Mutating a nanobody against a RelE/ParE family toxin

The target was a type II toxin-antitoxin system RelE/ParE family toxin from Hyphomicrobiaceae.

Target sequence: MMRRDFALHPVARQDLVDAWLLVYRNDGEERADKLTARIEAFIRSLPEFPFIGRVHDQRRPGLRTCGVPGLDTATIVFRVAEERVTVLRIGYLGRNVASHIPEEAEAP

Starting nanobody, numbered sequentially along the chain: QVQLVESGGGLVRTGGSLRLSCAASGSIFSISNLKWYRQAPGLQREWIATIFILDATLYASSVEGRFTGSRENEETVYLYLNNLEPEDTAVYYCEVFDEEEDATYWGQGTQVTVSS

The predicted pose of the binder on its target:
């Protein structure tokens, strides 16, 4: 059985760094590391469980949203395509990422 | 159990460059962030860089723009030190946190000495 490829959009990459920085400022380095490690571990599992969560937007096929298990403060926005799962946004502490979801395929 | 080994330290002149390596006994870098720290004599250990699993990087302001981290593969991460200054003299350490084991692993360090 062939699993889908994984990709992380540059905006989501920055979201991860921003989440780390926010936790670091509030709760220190150890807590920030643990938080982001959980987020990253979950994200890496998405190609094996791509239909977890809920459909996000009927206008954008394959677009889904899911909370990170065990972290009620973190939400992942991702798109499932035939060959690839792409993480588009990572929301933390109620940051509204749903209103600014980038296009996955900027290629022709 | 994870074992980390830093290498690539040495003596360089002000303005010089070095490439440090952090090698792991397994594929820990495919599932854990790697952090670089340094410790100068008589000072506390200072965080200087985080190389995230997912290709993001973050640097302390004291080194941003001069140091660059990158993953070579699942067993090796590099830290490129450019435009070195005497205050960069320290023992440099890599560190990983294994979420599944709830354990932190450190290397033994590599010495960097920057002469005037």
């Amino acid at each position: 059985m062939m699993r889908r490829d994984f990709a992380l959009h540059p905006v989501a990459r920055q979201d991860l760094v921003d989440a780390w920085l926010l936790v670091y400022r509030n709760d220190g380095e150890e807590r920030a590391d643990k938080l982001t490690a959980r987020i990253e571990a979950f994200i890496r599992s998405l190609p094996e469980f791509p239909f977890i969560g809920r459909v996000h937007d009927q206008r954008r096929p394959g677009l889904r949203t899911c909370g990170v298990p065990g972290l009620d403060t973190a939400t992942i926005v991702f798109r499932v395509a035939e060959e690839r799962v792409t993480v588009l946004r990572i929301g933390y502490l109620g940051r509204n990422v749903a209103s600014h979801i980038p296009e996955e395929a900027e290629a022709p | 159990q994870v074992q980390l080994v830093e290498s690539g330290g040495g003596l360089v002149r002000t303005g010089g460059s070095l490439r440090l390596s952090c090698a792991a006994s397994g594929s820990i870098f495919s599932i854990s962030n790697l952090k670089w720290y340094r410790q100068a004599p008589g000072l506390q250990r200072e965080w200087i860089a985080t190389i995230f699993i997912l290709d993001a990087t973050l640097y302390a302001s004291s080194v941003e723009g001069r140091f660059t981290g990158s993953r070579e593969n699942e067993e090796t991460v590099y830290l490129y030190l450019n435009n070195l200054e005497p205050e960069d003299t320290a023992v440099y350490y890599c560190e990983v946190f294994d979420e599944e084991e709830d354990a932190t692993y450190w290397g033994q360090g590599t010495q960097v000495t920057v002469s005037s």

All structures and binding changes described here were computed predictions, and none was measured in the lab.

The first mutant combined K35Y in the nanobody's CDR1 with T57V in CDR2, and was predicted to impair binding. In the parent, K35 lay against the toxin's E29 and D33 and formed salt bridges with both, while T57 only grazed the toxin's V17. The mutant could not be placed on the target with confidence. Removing a positive charge from an acidic patch seemed the likelier cause, although the two mutations were not tested separately.

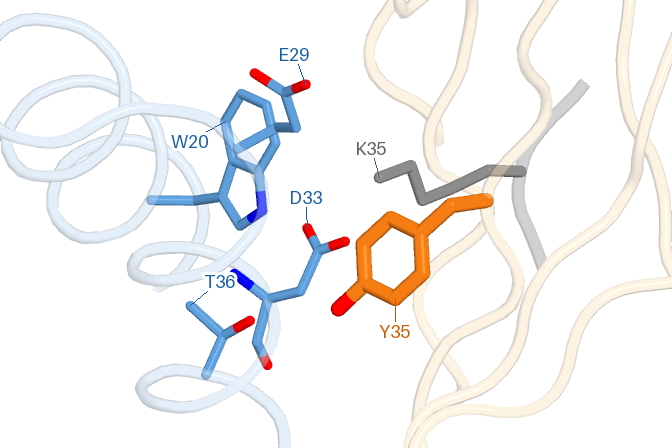
K35Y near the toxin's E29 and D33, with the old side chain in gray, the new one in orange and target residues in blue. Dashes in these pictures mark polar contacts in a single prediction; the text goes by what most predictions agree on, which may be fewer bonds.

A56S, in CDR2, was expected to hurt. The parent's alanine rested its methyl group against the toxin's R13, and with serine there was no reliable model of the complex. Serine adds only a hydroxyl, so the spot may have been short of room, or unable to offer a polar group a partner.

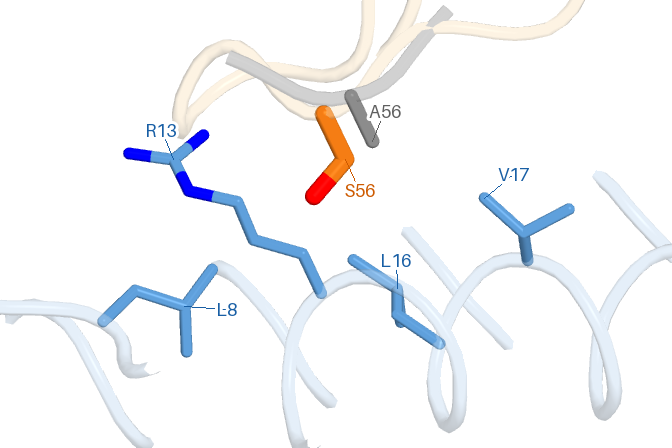
A56S beside the toxin's R13, L16 and V17.

Pairing S30A in CDR1 with E99S in CDR3 was predicted to be beneficial. Residue 30 hydrogen-bonded to the toxin's R44 through its backbone, which alanine did just as serine had. E99 had touched the toxin's A37 and formed a salt bridge with R38, whereas the shorter serine just brushed K34 and A37. Elsewhere, the nanobody's F52 reached the toxin's V17 and its F97 reached E30, while its N33 and I53 lost hydrogen bonds to E40. A small resettling of the loops may have outweighed the lost polar contacts, but neither mutation could be credited alone. This mutant became the parent.

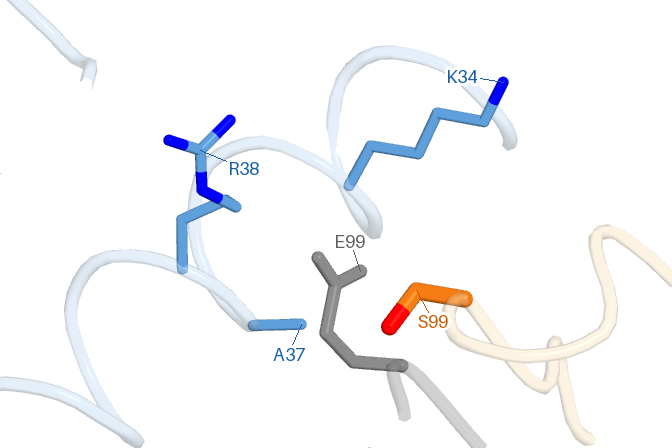
E99S with the toxin's K34, A37 and R38.

A103E, in CDR3, was predicted to be neutral. Neither alanine nor glutamate made a lasting contact with the toxin, and the shifts elsewhere were mixed: the nanobody's I53 regained its backbone hydrogen bond to E40, but its K35 no longer lay snugly against the toxin's D33. The parent was kept.

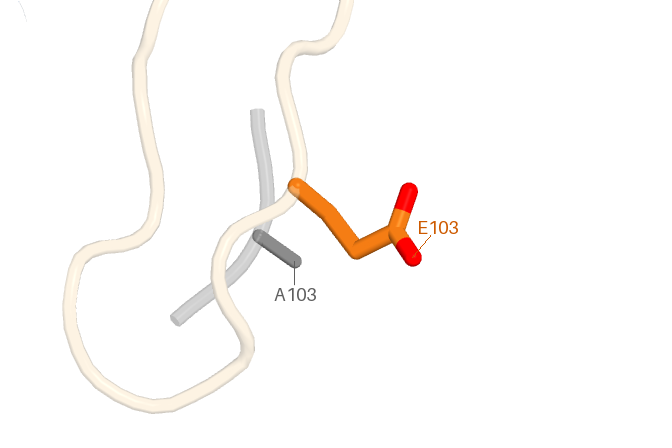
A103E, with no target residue near enough to be drawn.

The mutant carrying N33Y in CDR1 and T57S in CDR2 was expected to be a much weaker binder. The nanobody's N33 had been hydrogen-bonded to the toxin's T36, and T57 had only skimmed V17. No trustworthy binding mode emerged. A tyrosine ring plausibly crowded a space suited to a small polar side chain, though a contribution from T57S could not be excluded.

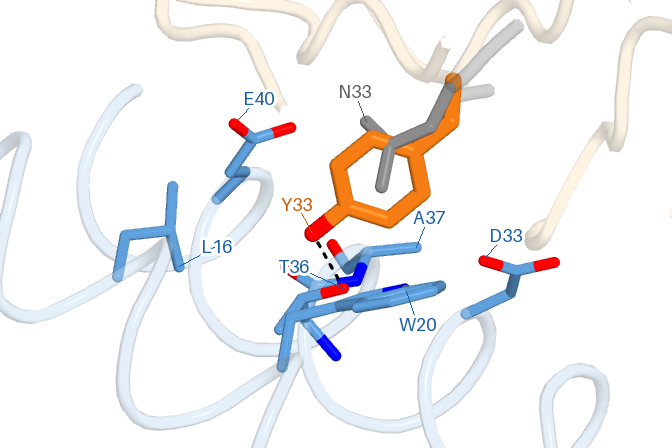
N33Y among the toxin's W20, D33, T36 and E40.

A56W was predicted to be strongly deleterious. It put the largest side chain where a methyl group had met the toxin's R13, and the complex could no longer be modelled with confidence. Tryptophan can stack well on arginine, but here it probably had no room to do so.

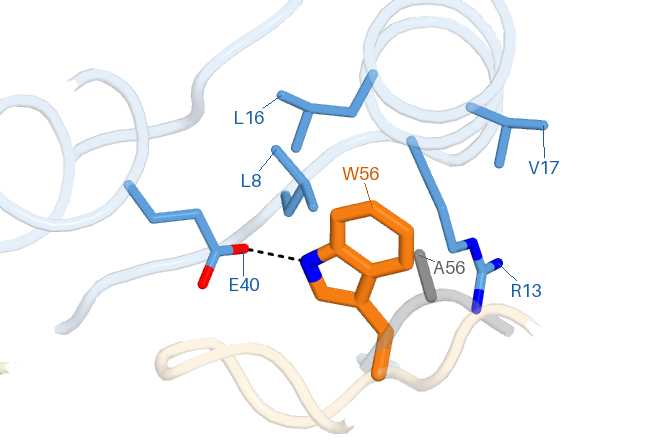
A56W near the toxin's L8, R13, L16 and V17.

F52Y, in CDR2, was also predicted to impair binding severely. The parent's phenylalanine nestled among the toxin's L16, V17, W20, T36 and E40, in a largely nonpolar hollow between helices. The tyrosine mutant found no convincing position on the target. Its only addition was a hydroxyl, which suggested a close fit with little tolerance for an extra polar atom.

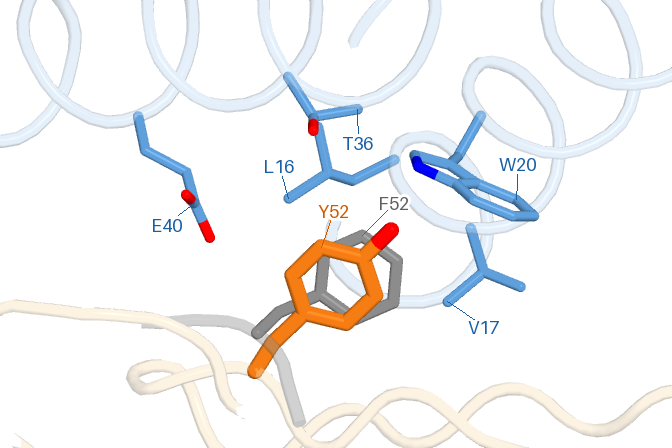
F52Y surrounded by the toxin's L16, V17, W20, T36 and E40.

F52L was expected to weaken binding as well. Leucine kept the position hydrophobic, yet the docking was again uncertain. A shorter, branched side chain presumably could not span the space from the toxin's L16 and W20 to T36 and E40 as the flat ring had.

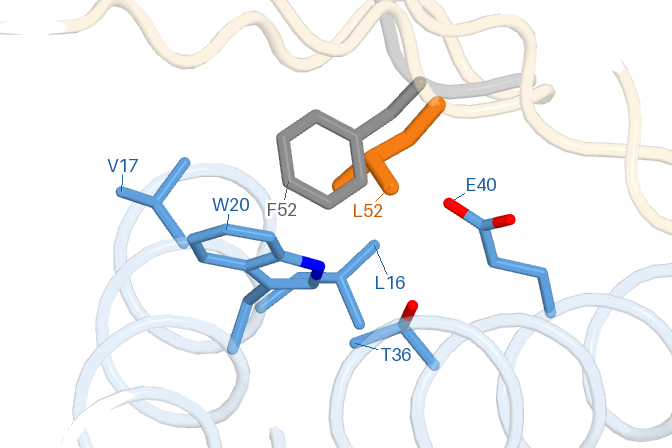
F52L with the toxin's L16, V17, W20, T36 and E40.

L58F, farther along CDR2, was predicted to improve binding greatly. Leucine and phenylalanine touched the same toxin residues, V17, W20 and L21, but the broader ring may have covered this hydrophobic helix face more fully. The rest of the loop also settled in: the nanobody's I53 came against the toxin's A37, and the backbones of both I53 and L54 gained hydrogen bonds to E40. The mutation was carried forward.

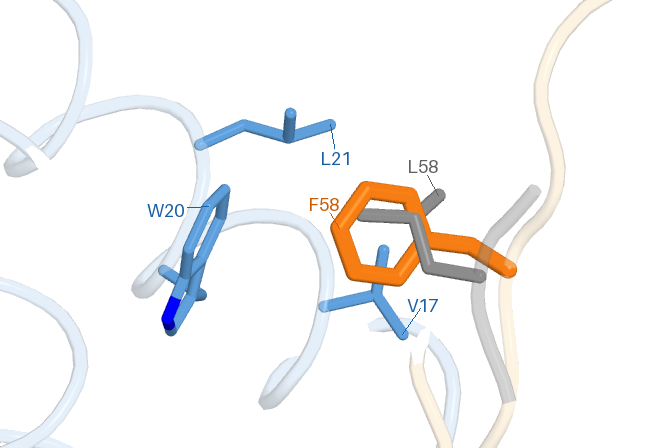
L58F against the toxin's V17, W20 and L21.

On this new parent, F52L was predicted to be highly deleterious. This time the contacts could be compared. Where phenylalanine had reached the toxin's L16, V17, W20, T36 and E40, leucine held on to L16 alone, supporting the idea that it underfilled the hollow.

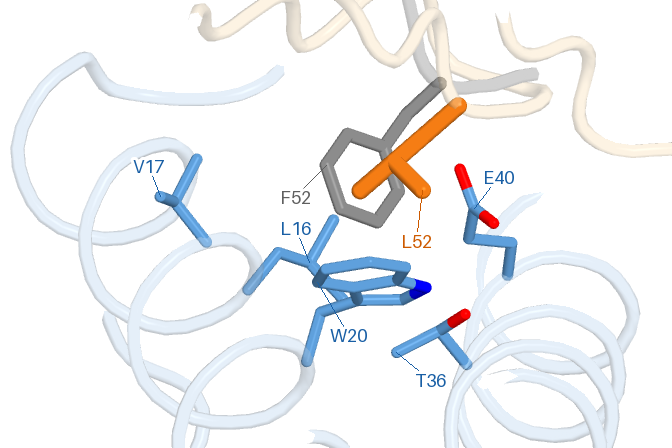
F52L in the F58 parent, with the toxin's L16, V17, W20, T36 and E40.

A56Q was expected to hurt badly. Replacing the methyl group beside the toxin's R13 with a long polar side chain left no dependable model of the complex. Serine, tryptophan and glutamine differ widely in chemistry, but all are larger than alanine, so limited space was the simplest explanation.

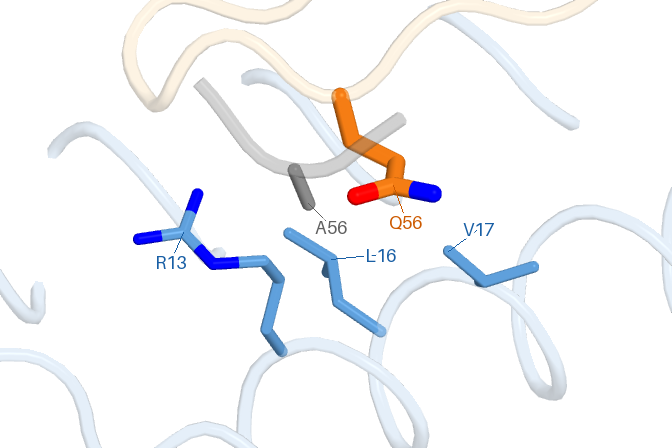
A56Q next to the toxin's R13, L16 and V17.

Together, F52P and L54G in CDR2 were predicted to make a far weaker binder. Proline gave up the phenylalanine's hollow and made only a glancing contact with the toxin's R13. L54 had lain against the toxin's F6, E40 and I43, with a backbone hydrogen bond to E40, and glycine kept none of this. The nanobody slid into a different orientation, with its framework residues Y37 and R45 meeting the toxin's Y24, and its A30 and N33 losing their hydrogen bonds. The two large hydrophobic side chains had probably anchored the loop, though their shares could not be separated here.

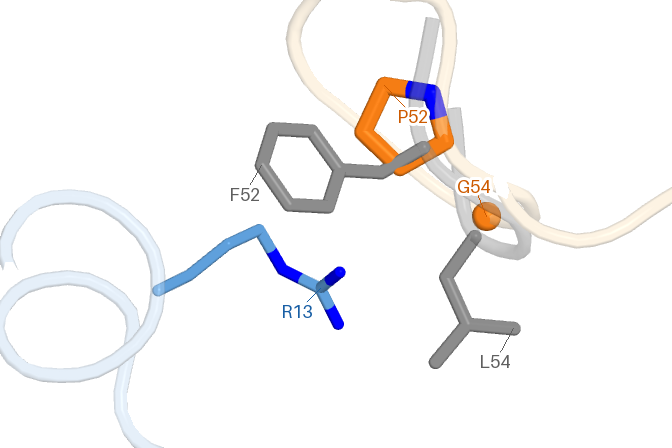
F52P and L54G near the toxin's R13, with the old binder laid onto the new pose.

A large loss of binding was also predicted for F58Q with S99V. Glutamine still touched the toxin's V17 and L21 but lost W20, and the backbone hydrogen bond from the nanobody's L54 to E40 disappeared. At position 99, valine leaned on the toxin's A37, where the parent's serine had come to rest on K34. A polar amide seemed a poor match for the hydrophobic patch around W20, but the valine may have contributed too.

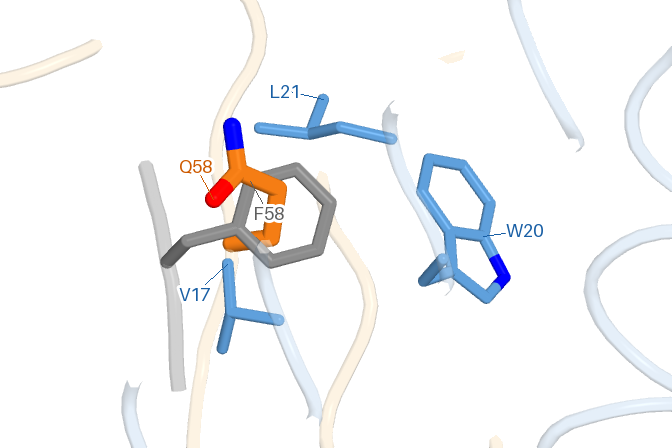
F58Q facing the toxin's V17, W20 and L21.

D55G in CDR2, combined with A103E, was expected to help. Aspartate and glycine at 55 both made only faint contact with the toxin's R13, and residue 103 stayed clear of the target, so the contacts did not explain the result. A103E had been neutral on an earlier parent, which pointed tentatively to D55G. Glycine can adopt backbone angles that strain other residues, and it may have eased the CDR2 turn. Both mutations passed into the new parent.

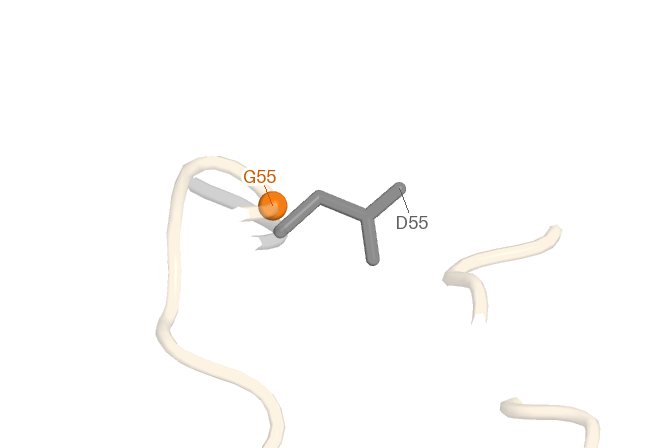
D55G, with no target residue within drawing range.

A30G together with F58L was predicted to leave binding about unchanged. Glycine formed a backbone hydrogen bond to the toxin's R44, which A30 no longer held in this parent, and leucine kept the contacts with V17, W20 and L21. Meanwhile the nanobody's N33 lost its hydrogen bond to T36, and its F52 lost touch with E40. Gains and losses may have balanced, and the parent stayed.

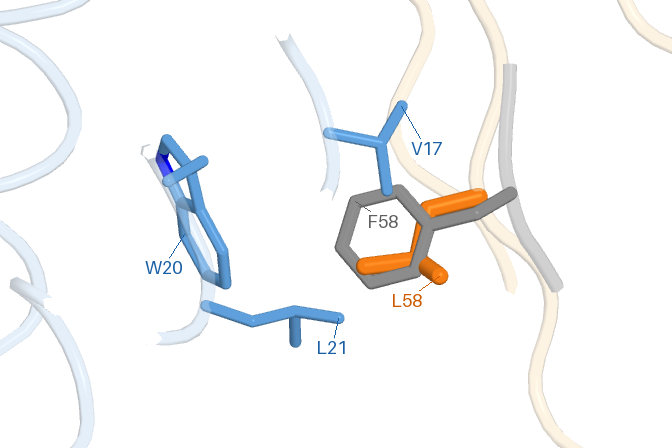
F58L, made alongside A30G, with the toxin's V17, W20 and L21.

F58L with E100D in CDR3 was likewise predicted to be neutral, and was not kept. Neither acidic residue at 100 engaged the toxin. Leucine again met V17, W20 and L21, while the nanobody's F52 slipped off E40 and its E95 moved away from the like-charged E29 of the toxin. Given the large predicted gain from L58F earlier, two neutral reversions suggested that the ring's advantage depended on the rest of the sequence, although each reversion came with a second mutation.

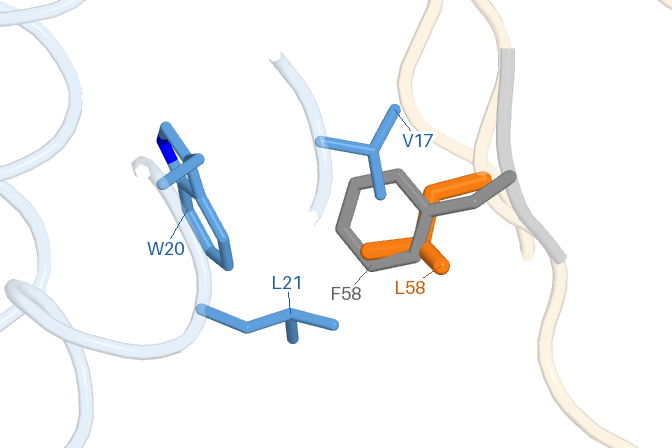
F58L, made alongside E100D, with the toxin's V17, W20 and L21.

The best design overall carried S30A, D55G, L58F, E99S and A103E. It had a confidently modelled interface and was predicted to bind far better than the starting nanobody.

Final sequence: QVQLVESGGGLVRTGGSLRLSCAASGSIFAISNLKWYRQAPGLQREWIATIFILGATFYASSVEGRFTGSRENEETVYLYLNNLEPEDTAVYYCEVFDSEEDETYWGQGTQVTVSS

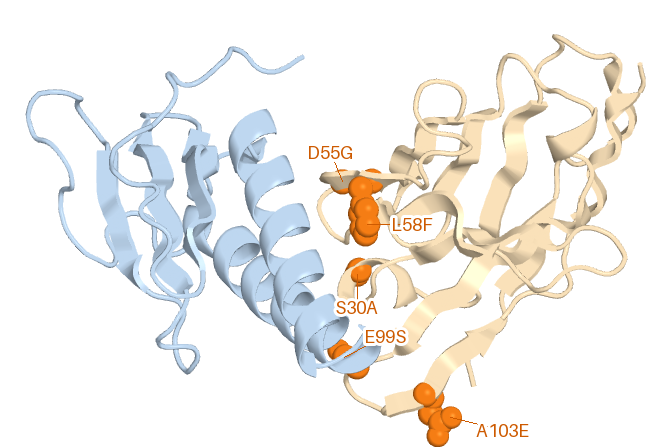
The final complex, with the toxin in pale blue, the nanobody in pale orange and the side chains that differ from the start as orange spheres.

For this toxin, the predictions favored a hydrophobic CDR2 fitted closely to the helices. They preferred phenylalanine at nanobody position 52, among the toxin's L16, V17 and W20, and alanine at 56, beside R13. Position 58 suited a large nonpolar side chain over V17, W20 and L21, with phenylalanine retained and leucine tolerated in the final background. The nanobody's I53 and L54 covered the toxin's A37, I43 and F6 while their backbones bonded to E40, and glycine at 55 may have helped that turn.

Around this core, the favored design kept complementary polar groups: the nanobody's N33 at the toxin's T36, K35 at E29 and D33, Y37 at E29, and D102 at K34, where F97 and a small S99 also lay. Nanobody positions 30, 100 and 103 appeared forgiving. The predictions argued against enlarging residue 56 and against shrinking residue 52 or adding a hydroxyl to it. Less firmly, since these came only in double mutants, they disfavored glutamine at 58, glycine at 54, and tyrosine at 33 or 35.